Designing a minibinder against a Eurotiales RNA polymerase subunit

The starting design is a helical minibinder of 66 residues that lays its first helix across a surface made mostly of strands. That surface belongs to the target, a DNA-directed RNA polymerase subunit from Eurotiales, or possibly one domain of it. All structures and binding outcomes here are computed predictions, and none comes from an experiment.

Target sequence: MFFLKEETKVVVLHPSYFGPNVKEYLVNRLNEEEEGRCTGDHFVICVMDMVDIGEGRVIPGSGAAEYTIKYRAIIWKPFRGETVDAIVTSVKPTGIFTLAGPLSVFIARKNIPSDIKWEPGANPPQYTDHADQVIEKGTSLRLKILGVKPDVSNINAIGTIKEDYLGYGPIPWPTRSCPCDETNNLQNTLRDQSGRAVMAQLSNMSLHRSRRVFFTS

Starting design: SRKMLERMIDQLEIKLFELSMVIWYYEMLLEENGEDDDINRILDGLRATNMRWLMTLREWMEEYNQ

In silico complex, binder last:
């Protein structure tokens, strides 16, 4: 799920950057360091704006200044029971390995419909129902998240395609219903940190960056 | 060659990552369904493989950085 979240970051600034352009430098550095980062709880998709820039506090002995910055970001946090679209990265007898944007999702063999079977000796490696479905590296799948494991700087998940509305399709679901348009847009799925739905005016550039990060894997 | 070793290291890292996901799946099954001797046996084998591959990765990384 996508959320609009207020975050705090401490940035240490070398004295050579002091001057009238310090705010521009802090914005650029914040974007570089936060966008695409995994906190272990969520992924930071894009930085929206700075809410507050604290006054710089000189660190004794170094001459550098410490800035405490409050900013708003679009984040993505995976939840159990959520349906996501993913690209297959590898296929093994143990199951299917996928990426849903930045999220690694493993689909165990037991979570694959029994009529879709591992094809021994196939090149490329694949699962198939020996009809019109082939699952191989690059295939787009719609999956349901069964479990999420946070780690220090990563999040991993277990998923399933074993339900009727899940699995392989000839046309990837998200590309037909672009999440950036107003009818399927992030504004309808954004939530605050308490999980309440929030309608937010997203800049077209920030929203575009968010969608690019999500689809550029 | 150095290029071949780099490719082998990259492939092994991918295999280790994938193995960690399979291990976690079975750990999740134990957590949800309780202790199971067959699942524990599978995990023992996977963890042994994980250790062997980590030792191989360490060896290749040391050679690559010489």
């Amino acid at each position: 799920m996508f959320f609009l979240k207020e975050e705090t970051k401490v940035v240490v600034l070398h004295p050579s950057y002091f001057g009238p352009n310090v705010k521009e430098y802090l914005v650029n550095r914040l974007n570089e360091e936060e966008e695409g980062r995994c906190t272990g709880d969520h992924f930071v998709i894009c930085v929206m704006d700075m809410v507050d820039i604290g006054e710089g506090r000189v660190i004794p002995g170094s001459g550098a200044a410490e800035y405490t910055i409050k900013y708003r970001a679009i984040i993505w946090k995976p939840f159990r029971g959520e349906t996501v679209d993913a690209i297959v990265t590898s296929v093994k007898p143990t199951g299917i390995f996928t990426l849903a944007g930045p999220l690694s999702v493993f689909i165990a063999r037991k979570n694959i419909p029994s009529d879709i079977k591992w094809e021994p000796g196939a090149n490329p490696p694949q699962y198939t129902d020996h009809a019109d479905q082939v699952i191989e590296k690059g295939t787009s799948l719609r999956l349901k998240i069964l479990g999420v494991k946070p780690d220090v700087s990563n999040i991993n998940a277990i998923g399933t395609i074993k339900e009727d509305y899940l699995g392989y399709g000839p046309i990837p679901w998200p590309t037909r219903s672009c999440p950036c348009d107003e009818t399927n847009n992030l504004q309808n799925t954004l939530r605050d940190q308490s999980g309440r739905a929030v309608m937010a005016q997203l800049s077209n550039m920030s929203l575009h960056r968010s969608r690019r990060v999500f689809f550029t894997s | 060659s150095r290029k071949m070793l780099e490719r082998m290291i990259d492939q092994l890292e991918i295999k280790l990552f994938e193995l960690s996901m399979v291990i976690w799946y079975y750990e999740m099954l134990l957590e949800e369904n309780g202790e199971d001797d067959d699942i524990n046996r599978i995990l023992d084998g996977l963890r042994a493989t994980n250790m062997r591959w980590l030792m191989t990765l360490r060896e290749w990384m040391e050679e690559y950085n010489q």

The binder's E18 forms a salt bridge with target K92, hydrogen-bonds to S90 and rests on F97, while binder F17 touches target S104. Further along the helix, M21, V22 and Y25 gather around target F106. Binder W24 covers the target strands at G147 to K149 and N156 to I158, and binder M28 also meets I158.

Does W24D do anything to binding at all? Yes, it is predicted to weaken it. The tryptophan spreads over target residues including V148, A157 and I158, whereas the aspartate candidate cannot be placed reliably. A small charged group is probably a poor cover for this largely nonpolar patch. The start remains the running best.

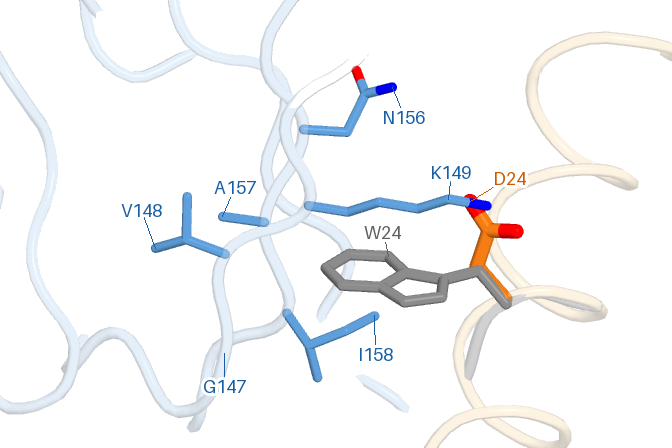
W24D laid onto the earlier pose, with the old side chain gray, the new one orange and target residues, including V148, K149 and I158, blue. In every panel, a dashed line is a polar contact in that particular model; the description keeps to bonds found in a majority of the models.

Does W53F improve, impair or maintain binding? It likely maintains it, according to the prediction. This position lies on the binder's second helix, where neither aromatic ring makes lasting contact with the target. The replacement is not kept.

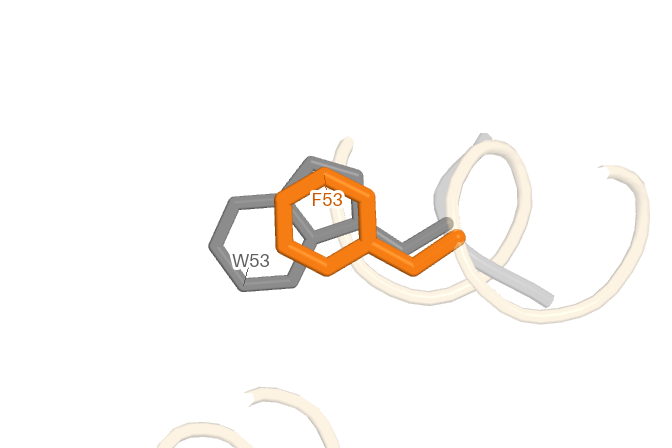
W53F, with no target residue near enough to draw.

What does E18L do to affinity for the target? It lowers the predicted affinity. Leucine can reproduce neither the salt bridge to target K92 nor the hydrogen bond to S90, and no dependable binding arrangement emerges. Nonpolar bulk near F97 seems insufficient, and the glutamate stays.

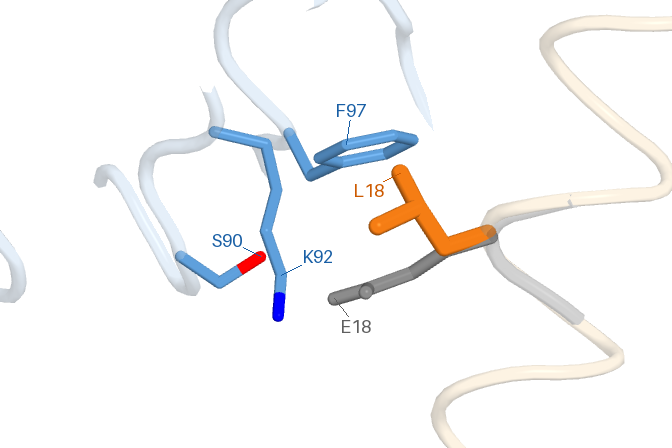
E18L laid onto the earlier pose, with target S90, K92 and F97.

Does F17Y push affinity up or down? Neither direction, the prediction suggests. Phenylalanine leans on target S104, while tyrosine hydrogen-bonds to S104 and N156, and binder M21 gains contact with target F97. The new bonds may only repay the cost of taking the hydroxyl out of water. The running best is unchanged.

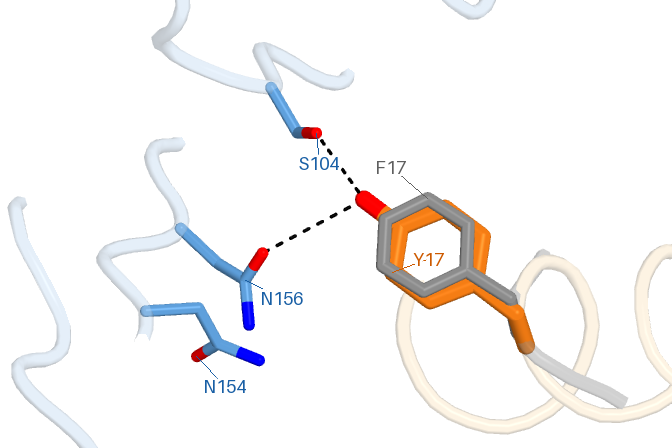
F17Y with target S104, N154 and N156.

Could Y25V boost binding to the target? No, it is expected to reduce it. Tyrosine reaches target F106, A108 and I158, but with valine the binder's placement becomes uncertain. The short, branched side chain probably cannot span that hydrophobic patch, so Y25 stays.

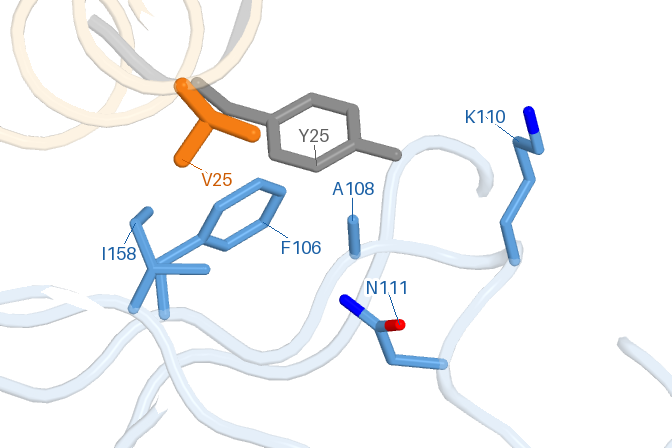
Y25V laid onto the earlier pose, with target residues including F106, A108 and I158.

Does E27D make any difference to binding? Yes, it weakens the predicted binding. Binder E27 has no persistent target partner, yet the candidate lacks a trustworthy pose and is dropped. The contacts do not explain this, though aspartate's lower tendency to form a helix may contribute.

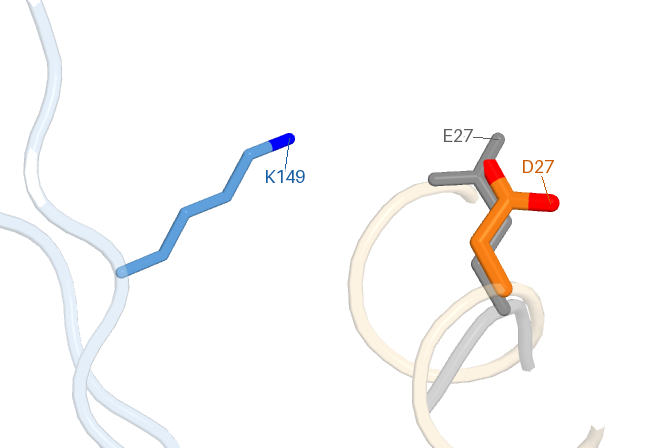
E27D laid onto the earlier pose, with target K149.

Is W24Y likely to improve, impair or maintain binding? It is predicted to impair it. Tryptophan's broad contact with the target strands gives way to an uncertain placement, so an aromatic ring alone appears insufficient. Tyrosine's hydroxyl may suit the patch poorly. The start is still the running best.

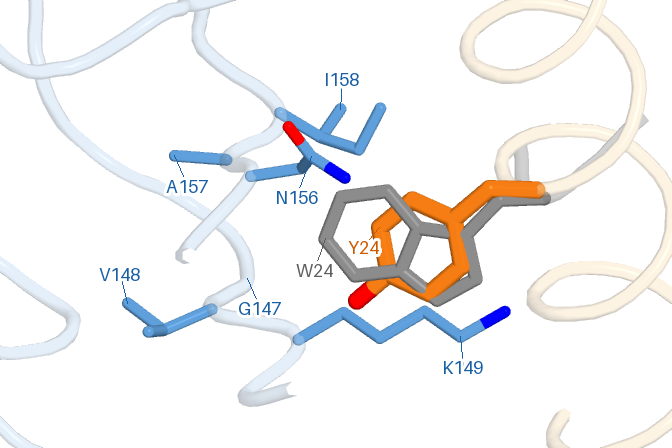
W24Y with target G147 to K149 and N156 to I158.

What happens to affinity with V22S? The computed affinity falls. Valine nestles against target T94, F97 and F106, while the serine candidate finds no convincing fit. A small polar group is probably a poor match for those aromatic rings, and valine is retained.

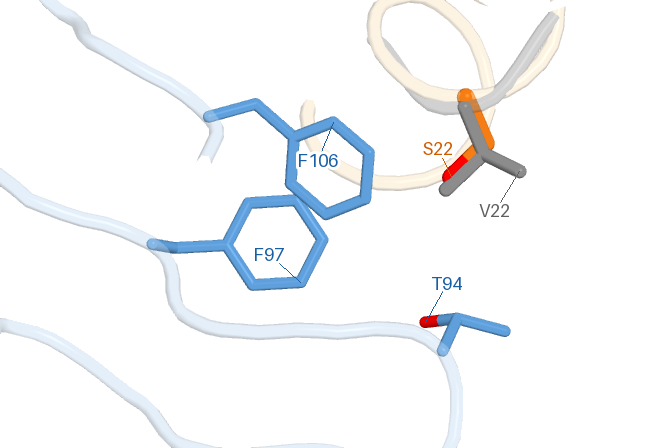
V22S laid onto the earlier pose, with target T94, F97 and F106.

Does K15E move affinity up or down? Up, and by a large predicted margin. The lysine on the first helix has no stable target contact, but glutamate forms a salt bridge with target K92. Reversing the charge plausibly turns repulsion into attraction, and the gain comes even though binder E18 loses its hydrogen bond to target S90. This candidate becomes the running best.

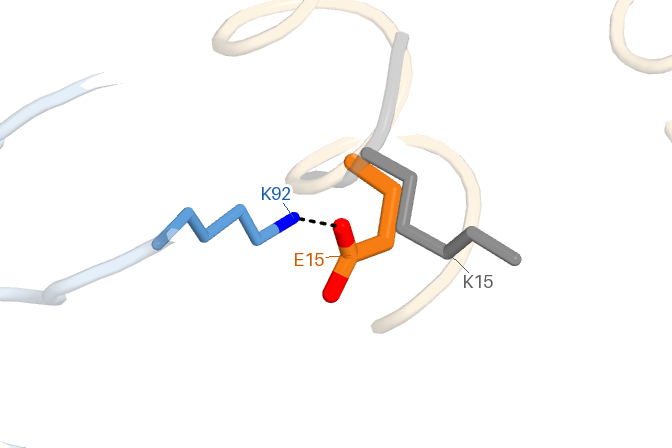
K15E with target K92.

Could W24M strengthen the binder's hold? Yes, it is predicted to do so. Methionine keeps contact with target K149, N156 and A157 but gives up V148 and I158. Binder E18 regains its bond to target S90, binder M21 picks up target F97 and V105, and binder F17 loses a contact with target N156. A flexible nonpolar side chain may let the helix settle better. W24M joins K15E in the running best.

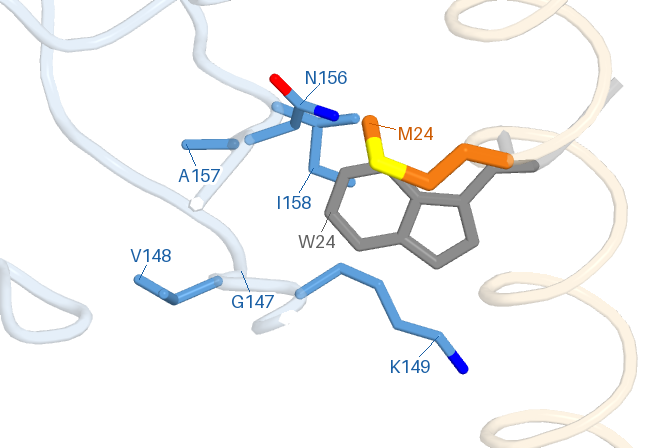
W24M with target G147 to K149 and N156 to I158.

Does E18R affect binding at all? Yes, it greatly weakens the modelled binding. Glutamate engages target S90, K92 and F97, whereas the arginine candidate has no reliable placement. A positive charge probably repels K92, and the replacement is discarded.

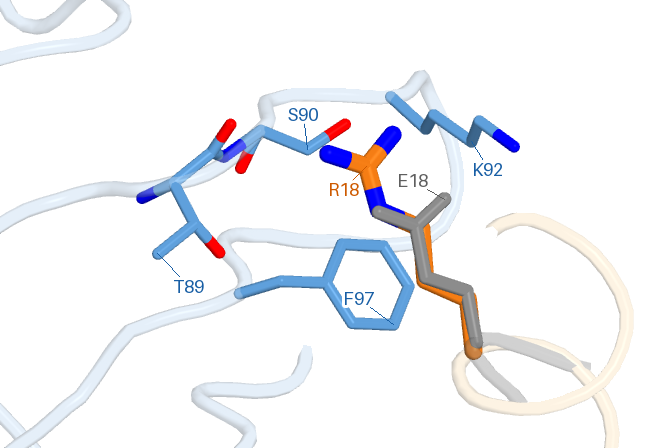
E18R laid onto the earlier pose, with target T89, S90, K92 and F97.

Would E13A improve, impair or maintain binding? The prediction is that it improves it. Neither side chain at this first-helix position steadily touches the target, although a salt bridge appears elsewhere, between binder E32 and R80 in a target loop. The local contacts leave the gain unexplained. E13A is carried into the running best.

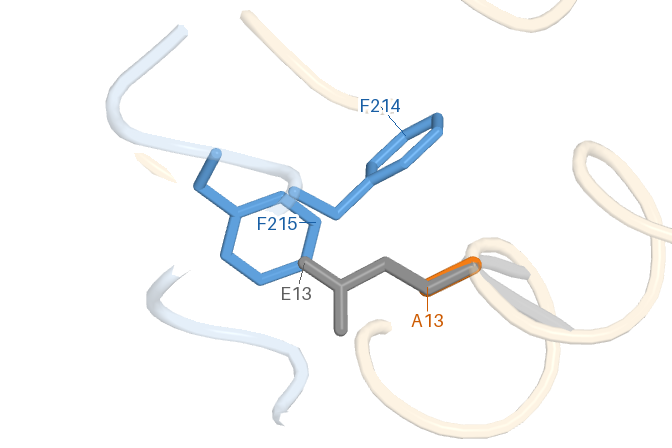
E13A, the old binder laid onto the new pose, with target F214 and F215.

What does M24D do to affinity? It is predicted to lower it. Aspartate still touches target K149, adds a salt bridge to it and hydrogen-bonds to N156, but loses methionine's contact with A157. These polar bonds probably fail to repay the lost nonpolar packing and the cost of partly burying a charge. Methionine stays.

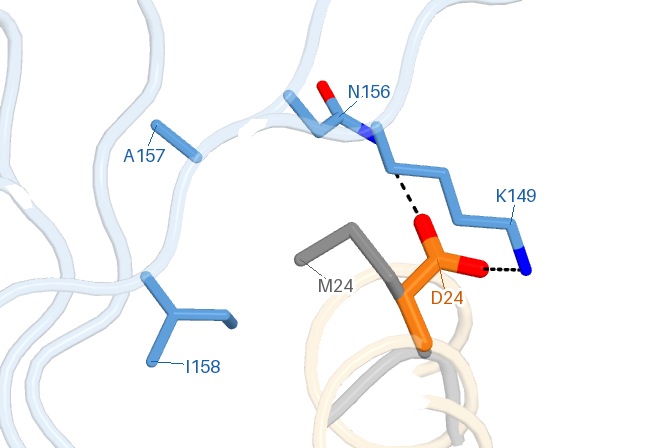
M24D with target K149, N156, A157 and I158.

Does A13I send affinity up or down? Neither way, by the computed estimate. Unlike alanine, isoleucine reaches target R211, R212 and F215, and binder L16 and F17 also come against F215. The extra contact brings no clear benefit, so the running best keeps alanine.

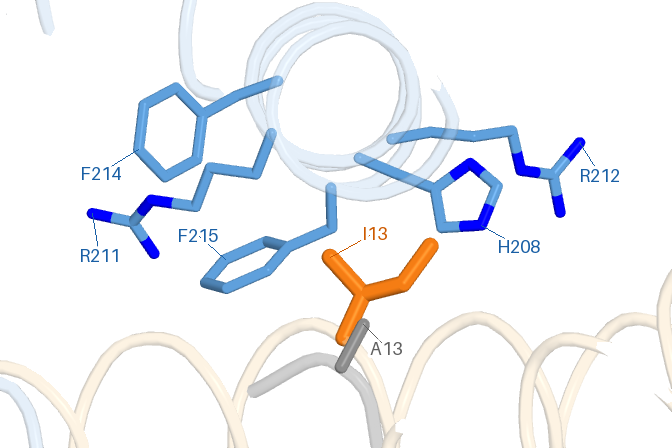
A13I with target residues including R211, R212 and F215.

Could F17W boost binding? No, predicted binding drops. Where phenylalanine simply rests on target S104, tryptophan hydrogen-bonds to it and touches N154, R211, F214 and F215. Binder L16 and L54 also meet target F215, and binder M61 meets target T216. These contacts offer no clear reason for the loss, though the larger ring may be awkward to accommodate. F17 stays.

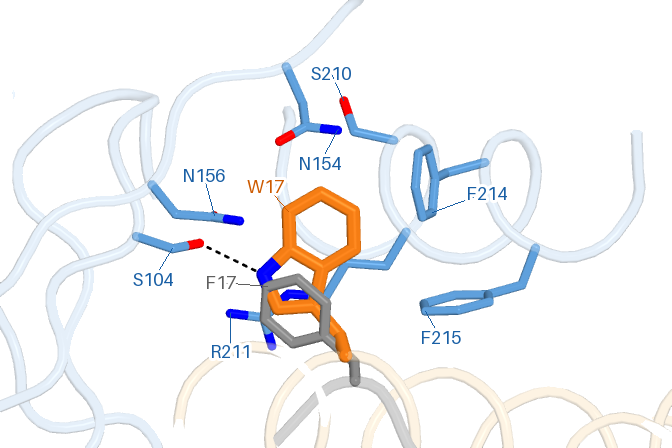
F17W with target residues including S104, N154, R211, F214 and F215.

Does E18V do anything to binding? Yes, it is predicted to weaken it greatly. The contacts with target S90, K92 and F97 vanish, and the binder takes a different pose with valine against target L202. As with leucine and arginine, losing the acidic group seems to remove an anchor, so E18 stays.

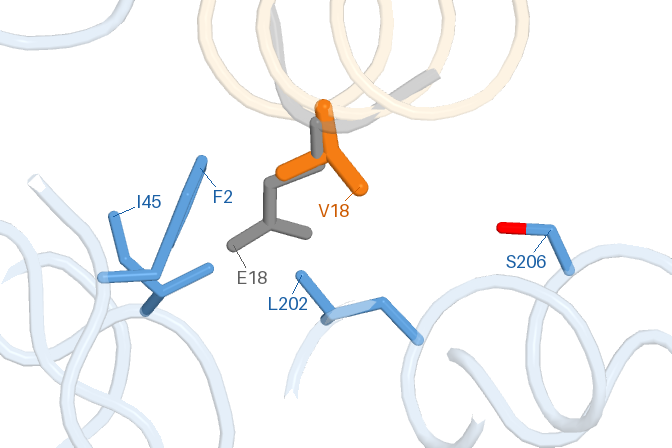
E18V, the old binder laid onto the new pose, with target F2, I45, L202 and S206.

Does F17Y, now alongside E13A, K15E and W24M, improve, impair or maintain binding? It is predicted to impair it. Tyrosine keeps the packing against target S104 and adds hydrogen bonds to S104, N154 and N156, which may not repay the cost of taking the hydroxyl out of water. The same replacement is neutral in the starting design, so its effect appears to depend on its surroundings. It is not kept.

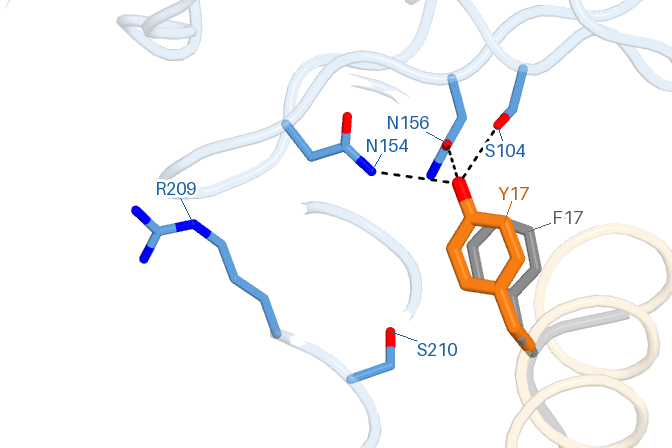
F17Y with target S104, N154, N156, R209 and S210.

The best design overall carries E13A, K15E and W24M. It is predicted to bind far better than the start, and its interface is modelled with confidence.

Final design: SRKMLERMIDQLAIELFELSMVIMYYEMLLEENGEDDDINRILDGLRATNMRWLMTLREWMEEYNQ

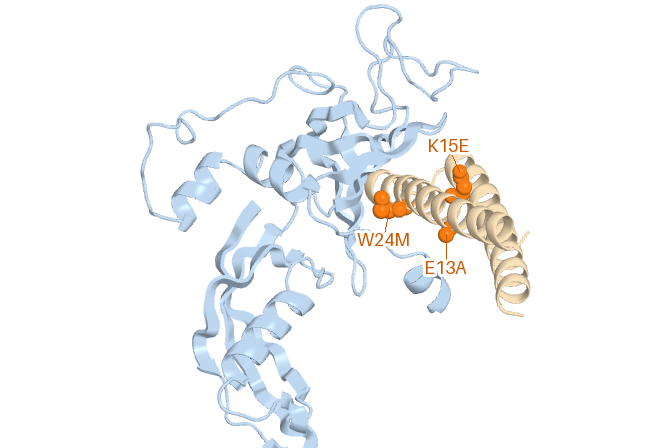
The final complex, with the target pale blue, the binder pale orange and the side chains that differ from the start as orange spheres.

The predictions favor glutamates at binder positions 15 and 18, both paired with target K92, beside a hydrophobic face of M21, V22, Y25 and M28 covering target F97, F106 and I158. Methionine is the preferred side chain among those tried at 24, phenylalanine suffices at 17, and alanine or isoleucine serves at 13. Binder E32 pairs with target R80, and binder L57 and M61 touch target F215, though no replacement tests these contacts. The predictions disfavor removing the acid at 18, shrinking V22 or Y25, enlarging F17, and placing aspartate at 24 or 27 or tyrosine at 24.